# Editing a minibinder against a phage coil-containing protein

The starting design is a 63-residue minibinder with a short strand and three helices. It sits against the strands of its target, a coil-containing protein from an unclassified Caudoviricetes phage.

Target sequence: MKTPNELRIDLAKSQRMKKTQEKWLHFCKRLEDAGCWNEKTEHEGCKIGDSVNFVESKSTSGGCISFSQRKGIAFAFGENNMVVMYRGEMKRIALGA

Starting design: SFKISKKKLKKVVKEAKEEVKKIKSPKERMEIIKEFAYKLFKEEGVKNKKVYIAIVELIWKLL

The binder's strand pairs with a target strand, forming backbone hydrogen bonds from Phe2 to target Phe67 and from Ile4 to target Ile65. Lys6 continues the pattern with target Gly63. Helix 3 lies alongside, covering target Val55 and Phe67 and reaching target Arg92 and Ala94.

All structures and binding effects here are model predictions, and experiments might show otherwise.

## K6L + K34Q + A54I + E57Q

These four edits together are disfavored by the calculation relative to the start. In the starting design, Lys6 hydrogen-bonds to target Ser59, Lys34 grazes target Leu95, Ala54 rests on target Val55 and Phe67, and Glu57 hydrogen-bonds to target Asn81 and Ala94. The variant cannot be placed reliably, so lost polar contacts and crowding at position 54 are only possible causes.

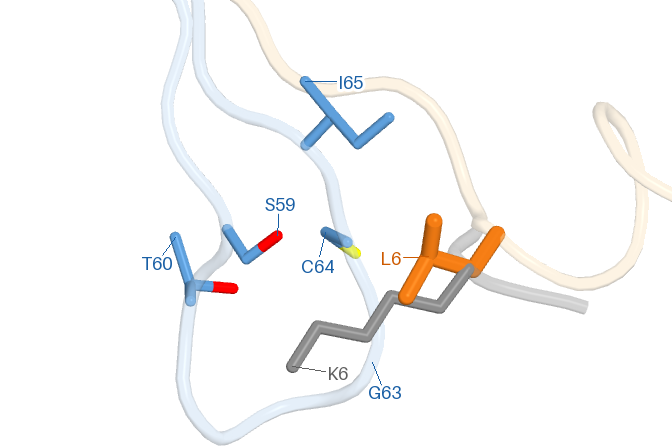
K6L beside target Ser59, Gly63 and Ile65, with the old side chain gray, the new one orange and target residues blue. Here and below, any dashes link polar atoms that lie close in one sampled model; some don't hold up in repeat predictions, and the text doesn't count them.

## S1D

S1D is disfavored, and the starting design remains the current lead. The terminal Ser1 only brushes target Phe67 and Ser68. Aspartate adds a negative charge there, but the variant's position is too uncertain to show why it fares worse.

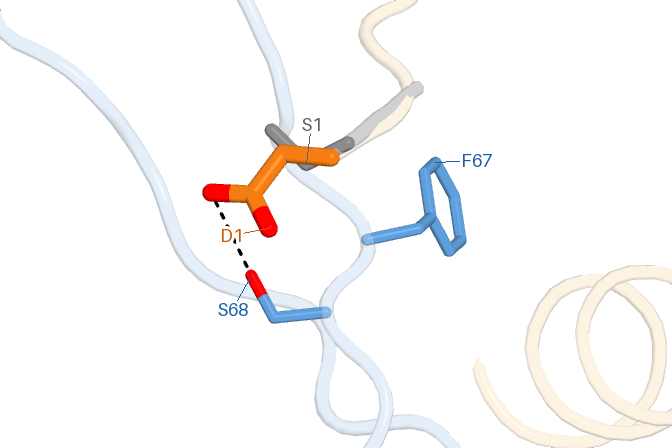
S1D near target Phe67 and Ser68.

## I4W

I4W is strongly disfavored by the calculation. Ile4 sits in the paired strand, its side chain against target Phe67. No dependable complex emerges with tryptophan, whose double ring may be too bulky for this spot.

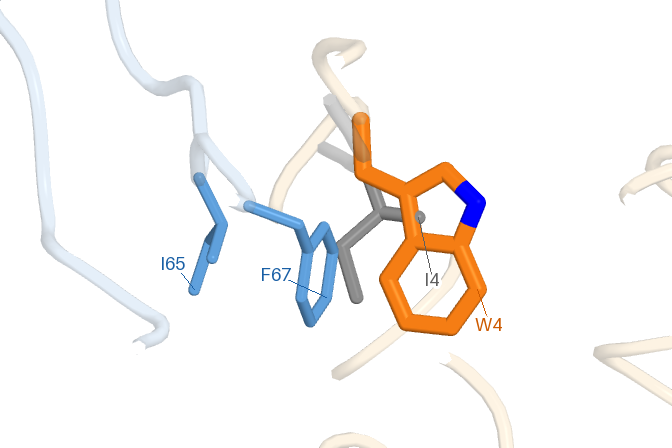
I4W beside target Ile65 and Phe67.

## L9M + K34R + K50L

This combination is favored and becomes the current lead. Met9 in helix 1 keeps leucine's contact with target Ile65, while Arg34 in helix 2 skims target Asn80 and Leu95. Leu50 in helix 3 retains lysine's contacts with target Asn53 and Val55 and adds target Gln69.

Elsewhere, Leu58 gains target Ile65, Val51 leaves target Phe67, and the hydrogen bonds to target Ser59 and Asn81 disappear. An uncharged leucine plausibly suits the target's valine better than lysine does, though no edit can be credited alone.

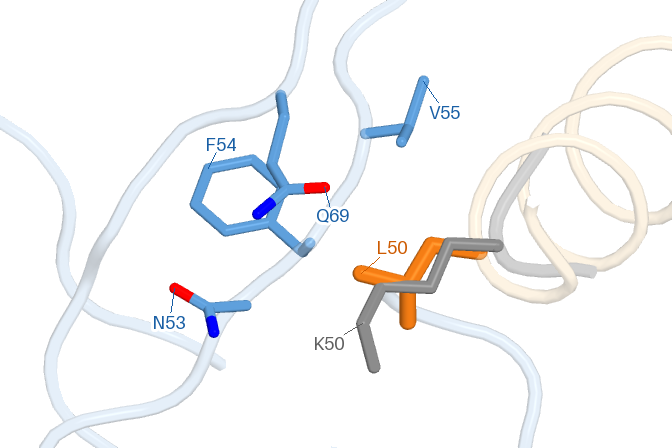
K50L among target Asn53, Val55 and Gln69.

## F2I + L50N + E57V

With these edits, the design is strongly disfavored. Ile2 keeps the backbone bond to target Phe67 but loses the packing that phenylalanine supplied. Asn50 holds only target Val55, and Val57 gives up glutamate's contacts with target Arg92 and Ala94. Any of these losses could contribute.

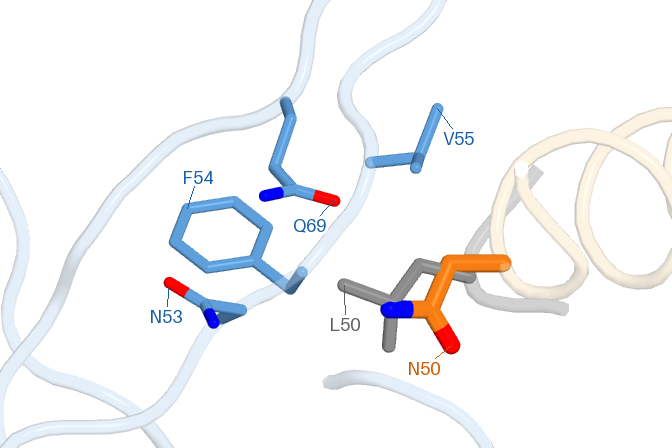
L50N among target Asn53, Val55 and Gln69.

## L50T + A54T + L58W

This helix 3 variant is disfavored by the calculation. Trp58 keeps leucine's contacts and adds a hydrogen bond to target Ser57, and Thr54 touches the same residues as alanine. However, Thr50 loses target Asn53 and Gln69, Lys6 loses target Ile65, and Ile53 and Glu57 let go of target Ala94. The new bond apparently cannot offset the other changes.

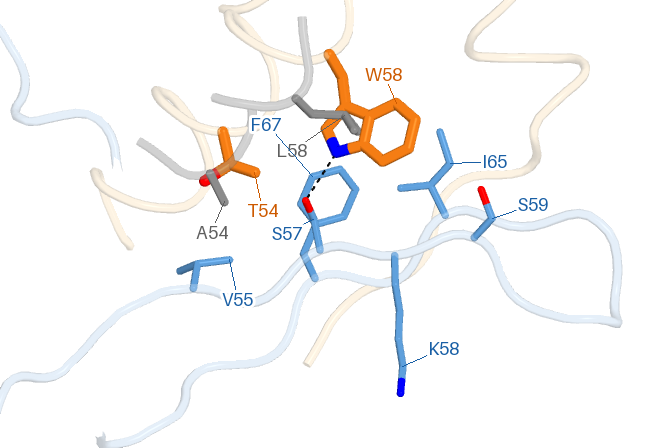
L58W and A54T with target Val55, Ser57, Ile65 and Phe67.

## E57L

On its own, E57L is disfavored. Glu57 lies against the positively charged target Arg92 and hydrogen-bonds to the backbone of target Ala94. Leucine's side chain cannot make that bond and finds no lasting contact, suggesting that this site needs a polar tip.

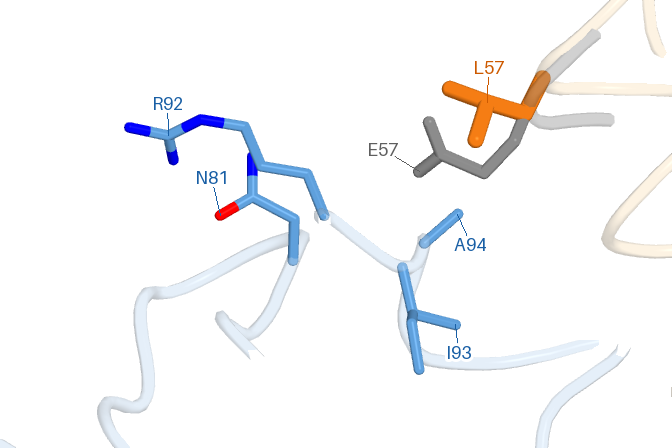
E57L near target Asn81, Arg92 and Ala94.

## F2V + S5E + N48G + E57K

Together, these edits are strongly disfavored. They remove the Phe2 ring from target Phe67, add a charge near target Gly63 and Cys64, and strip the side chain from loop residue Asn48, a hydrogen-bond partner of target Gln69. Lys57 might also repel target Arg92, but the model settles on no reliable arrangement to confirm this.

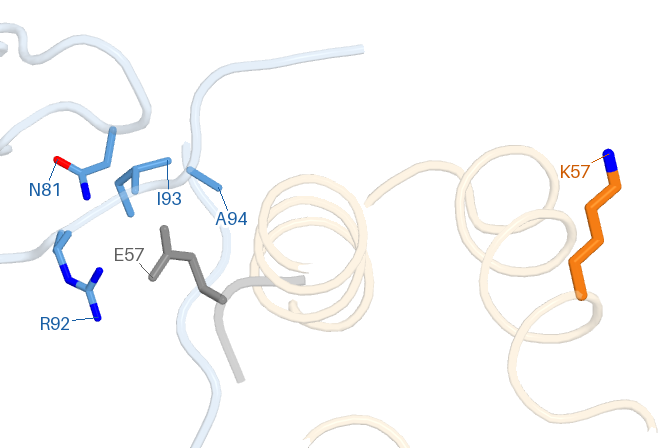
E57K near target Arg92 and Ala94, with the variant laid onto the earlier design's pose.

## I4M + K6E + L58I + W60A

This set is neither favored nor disfavored, so it is not carried forward. Met4 preserves isoleucine's contacts, and Glu6 keeps the backbone bond to target Gly63 while gaining a hydrogen bond to target Ser59. Ile58 loses target Ile65, and Ala60 drops tryptophan's faint contact with target Asn81 and Arg92. Gains and losses may cancel.

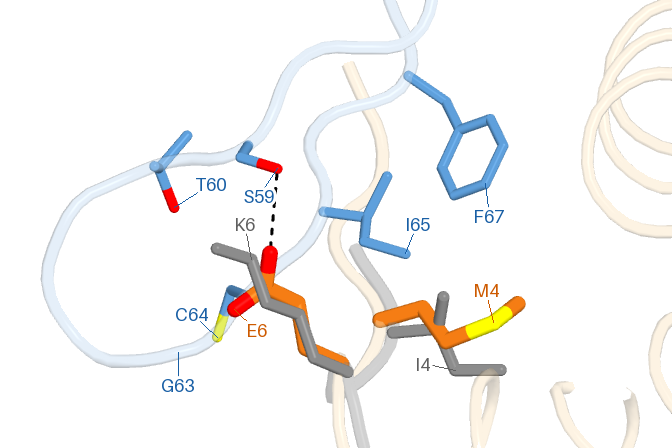
K6E and I4M with target Ser59, Gly63, Ile65 and Phe67.

## S1M + L50K + Y52F

The variant with these three edits is disfavored. Met1 picks up target Ser66, but Phe52 loses tyrosine's contact with target Ala97. Lys50 trades packing against target Gln69 for a hydrogen bond to the backbone of target Asn53. The result fits a preference for leucine at position 50 without isolating it.

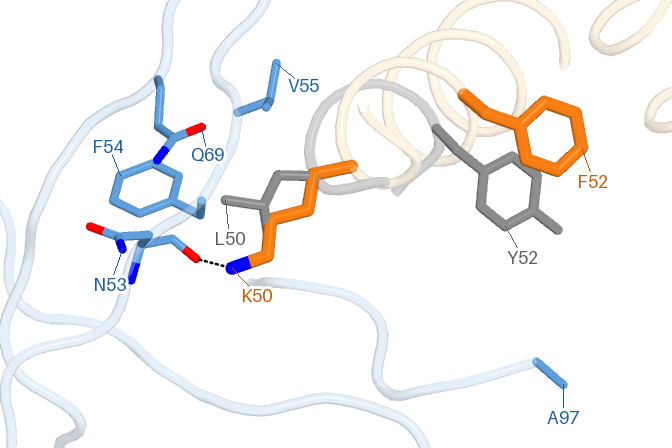
L50K and Y52F with target Asn53, Val55, Gln69 and Ala97.

## V51Y

V51Y comes out disfavored by the calculation. Valine in helix 3 touches target Val55, and tyrosine reaches target Phe67 as well. Neighboring Leu50, however, loses target Val55, so the ring may gain its contact at leucine's expense.

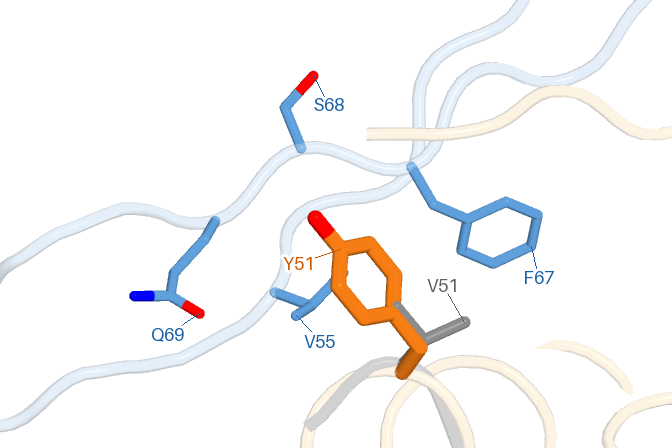
V51Y beside target Val55 and Phe67.

## I4M

Tried alone, I4M is favored and joins the current lead. Like isoleucine, Met4 bonds to the backbone of target Ile65 and lies against target Phe67. Ser1 gains target Ser68, but it also does so in disfavored variants, so the contacts leave the improvement unexplained. A flexible, unbranched side chain may simply fit more comfortably.

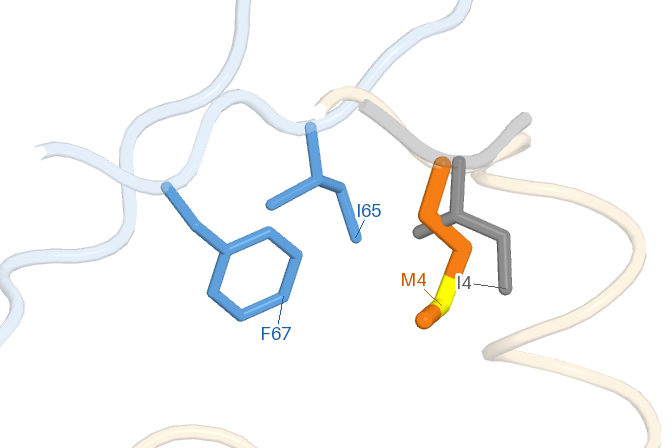
I4M beside target Ile65 and Phe67.

## K6Q + M9K + L50S + Y52V

These four edits are strongly disfavored. Met9 rests on target Ile65 and Leu50 on target Val55, so lysine and serine would bring charge and polarity to hydrophobic contacts. Lys6 also lies along the target strand, whereas Tyr52 now has no stable partner. Without a trustworthy placement for the variant, the cause stays uncertain.

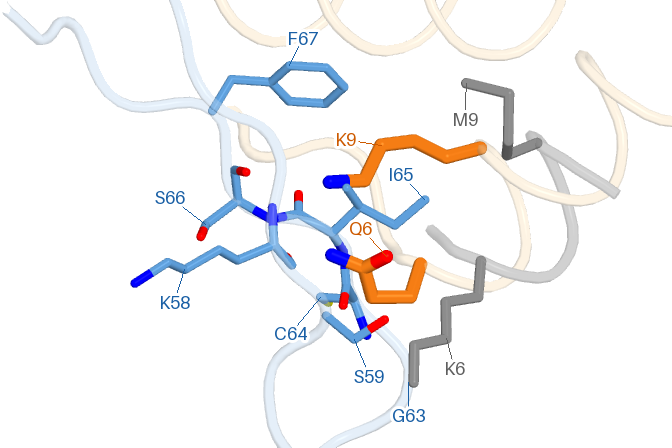
K6Q and M9K near target Ser59, Gly63 and Ile65, with the variant laid onto the earlier design's pose.

## E57P

Proline at position 57 is disfavored by the calculation. Glutamate's contacts with target Arg92 and Ala94 vanish, Val56 leaves target Ala94, and Trp60 leaves target Asn80 and Asn81. Proline lacks the backbone hydrogen that helices rely on, so local distortion could explain why the losses spread.

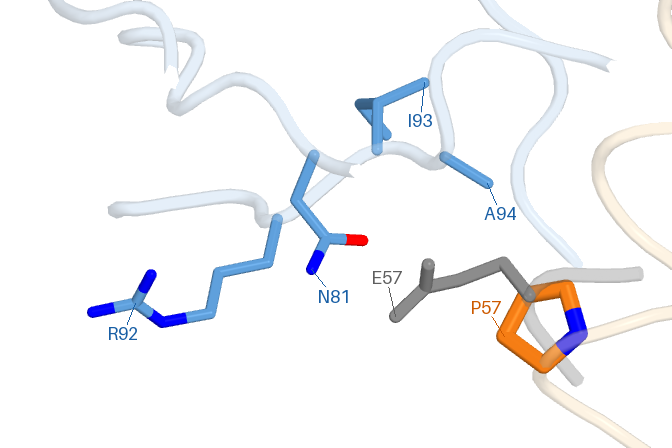
E57P near target Asn81, Arg92 and Ala94.

## W60M

W60M is favored, and the current lead takes it on. Near the end of helix 3, tryptophan presses against target Asn80 and Asn81, while methionine only brushes those residues and target Ala94. Lighter contact does not explain the gain, although a slimmer side chain may be easier to accommodate.

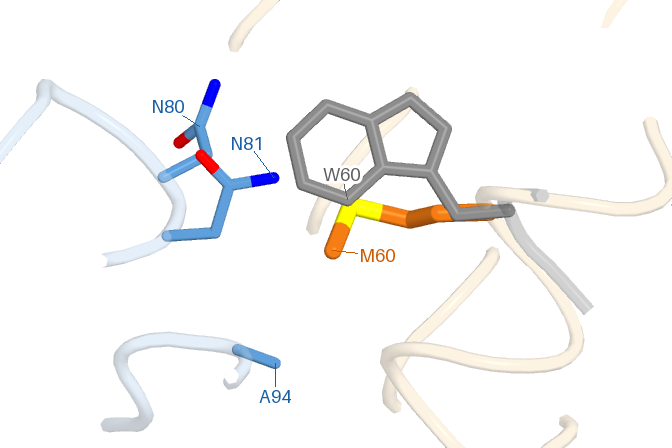
W60M near target Asn80, Asn81 and Ala94.

## K3H + K10N + K39R + I53L

This group is favored by the calculation, and all four edits are carried forward. His3 keeps lysine's contact with target Ser66, and positions 10 and 39 have no persistent target contact before or after. Leu53 exchanges isoleucine's packing against target Ala94 for glancing contact with target Ala94, Leu95 and Gly96. These contacts reveal no clear cause.

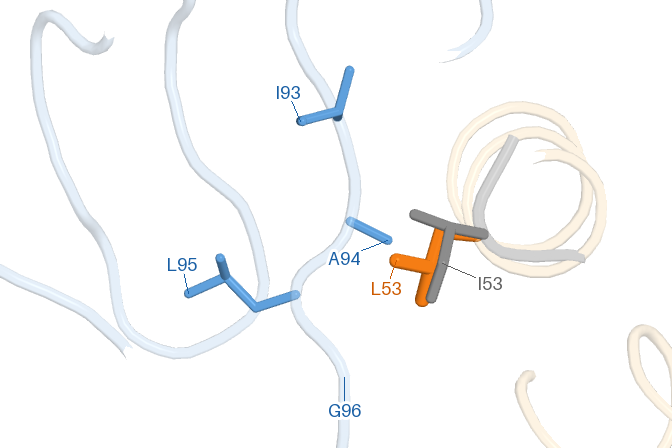
I53L beside target Ala94, Leu95 and Gly96.

## F2A + M4F + L50Y + E57R

Against the current lead, this variant is strongly disfavored. The strand stays paired and Phe4 still meets target Phe67, but Ala2 no longer packs against that ring, and Tyr50 loses target Gln69. Arg57 places a positive charge close to target Arg92, making repulsion a likely contributor.

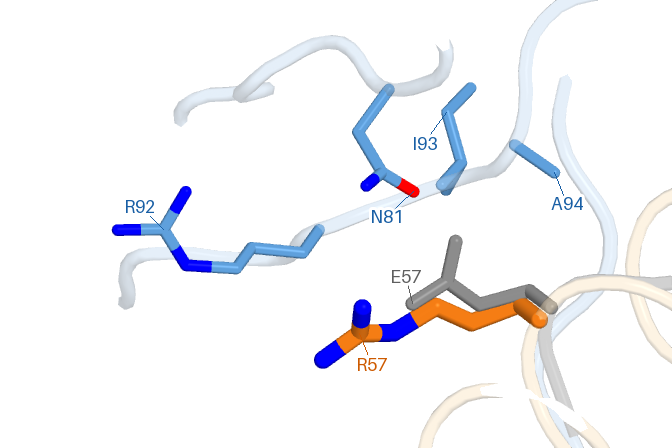
E57R near target Arg92, Ile93 and Ala94.

## F2Y + H3S + E57Q

These edits leave the calculation essentially indifferent and are not kept. Tyr2 preserves aromatic packing with target Phe67, while Ser3 has only a light hold on target Ser66. Gln57 retains glutamate's contacts with target Arg92, Ile93 and Ala94 and adds a hydrogen bond to target Asn81. Length and hydrogen bonding may therefore matter more here than negative charge.

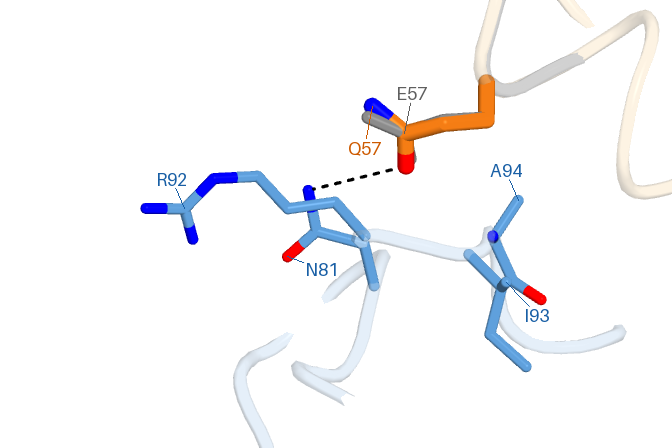
E57Q among target Asn81, Arg92, Ile93 and Ala94.

## N48H

N48H comes out about even, and the current lead stands. Histidine loses the loop's hydrogen bond to target Gln69, and Leu50 also parts from that residue. Contact with target Gln69 thus appears dispensable in this design.

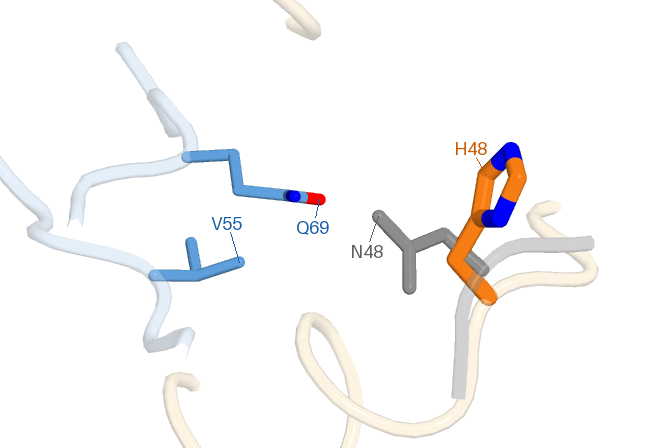
N48H near target Val55 and Gln69.

## The final design and what the target wants

The best design overall carries K3H + I4M + L9M + K10N + K34R + K39R + K50L + I53L + W60M. It is strongly favored by the calculation over the start, and its interface is predicted with confidence.

Final design: SFHMSKKKMNKVVKEAKEEVKKIKSPKERMEIIREFAYRLFKEEGVKNKLVYLAIVELIMKLL

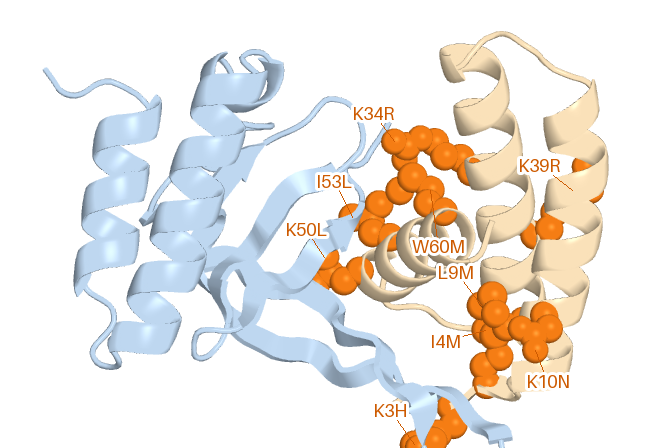
The final complex, with the target pale blue, the binder pale orange and side chains that differ from the start shown as orange spheres.

The predictions favor a binder whose backbone pairs with target Gly63, Ile65 and Phe67, backed by hydrophobic side chains over target Val55, Ile65 and Phe67. Methionine is preferred at binder position 4, where tryptophan should be avoided. Combined edits suggest, less firmly, an aromatic ring at position 2, a nonpolar residue at 9, leucine at 50 and a small residue at 54. At position 51, valine does better than tyrosine.

Near target Arg92 and Ala94, the predictions favor a long polar side chain at binder position 57 that can bond to the target backbone: glutamate, or apparently glutamine. Leucine and proline should be avoided there, and probably positive charge too. At binder position 60, methionine is preferred to tryptophan. Across positions 4, 51 and 60, moderate hydrophobic side chains are predicted to suit this target better than large rings.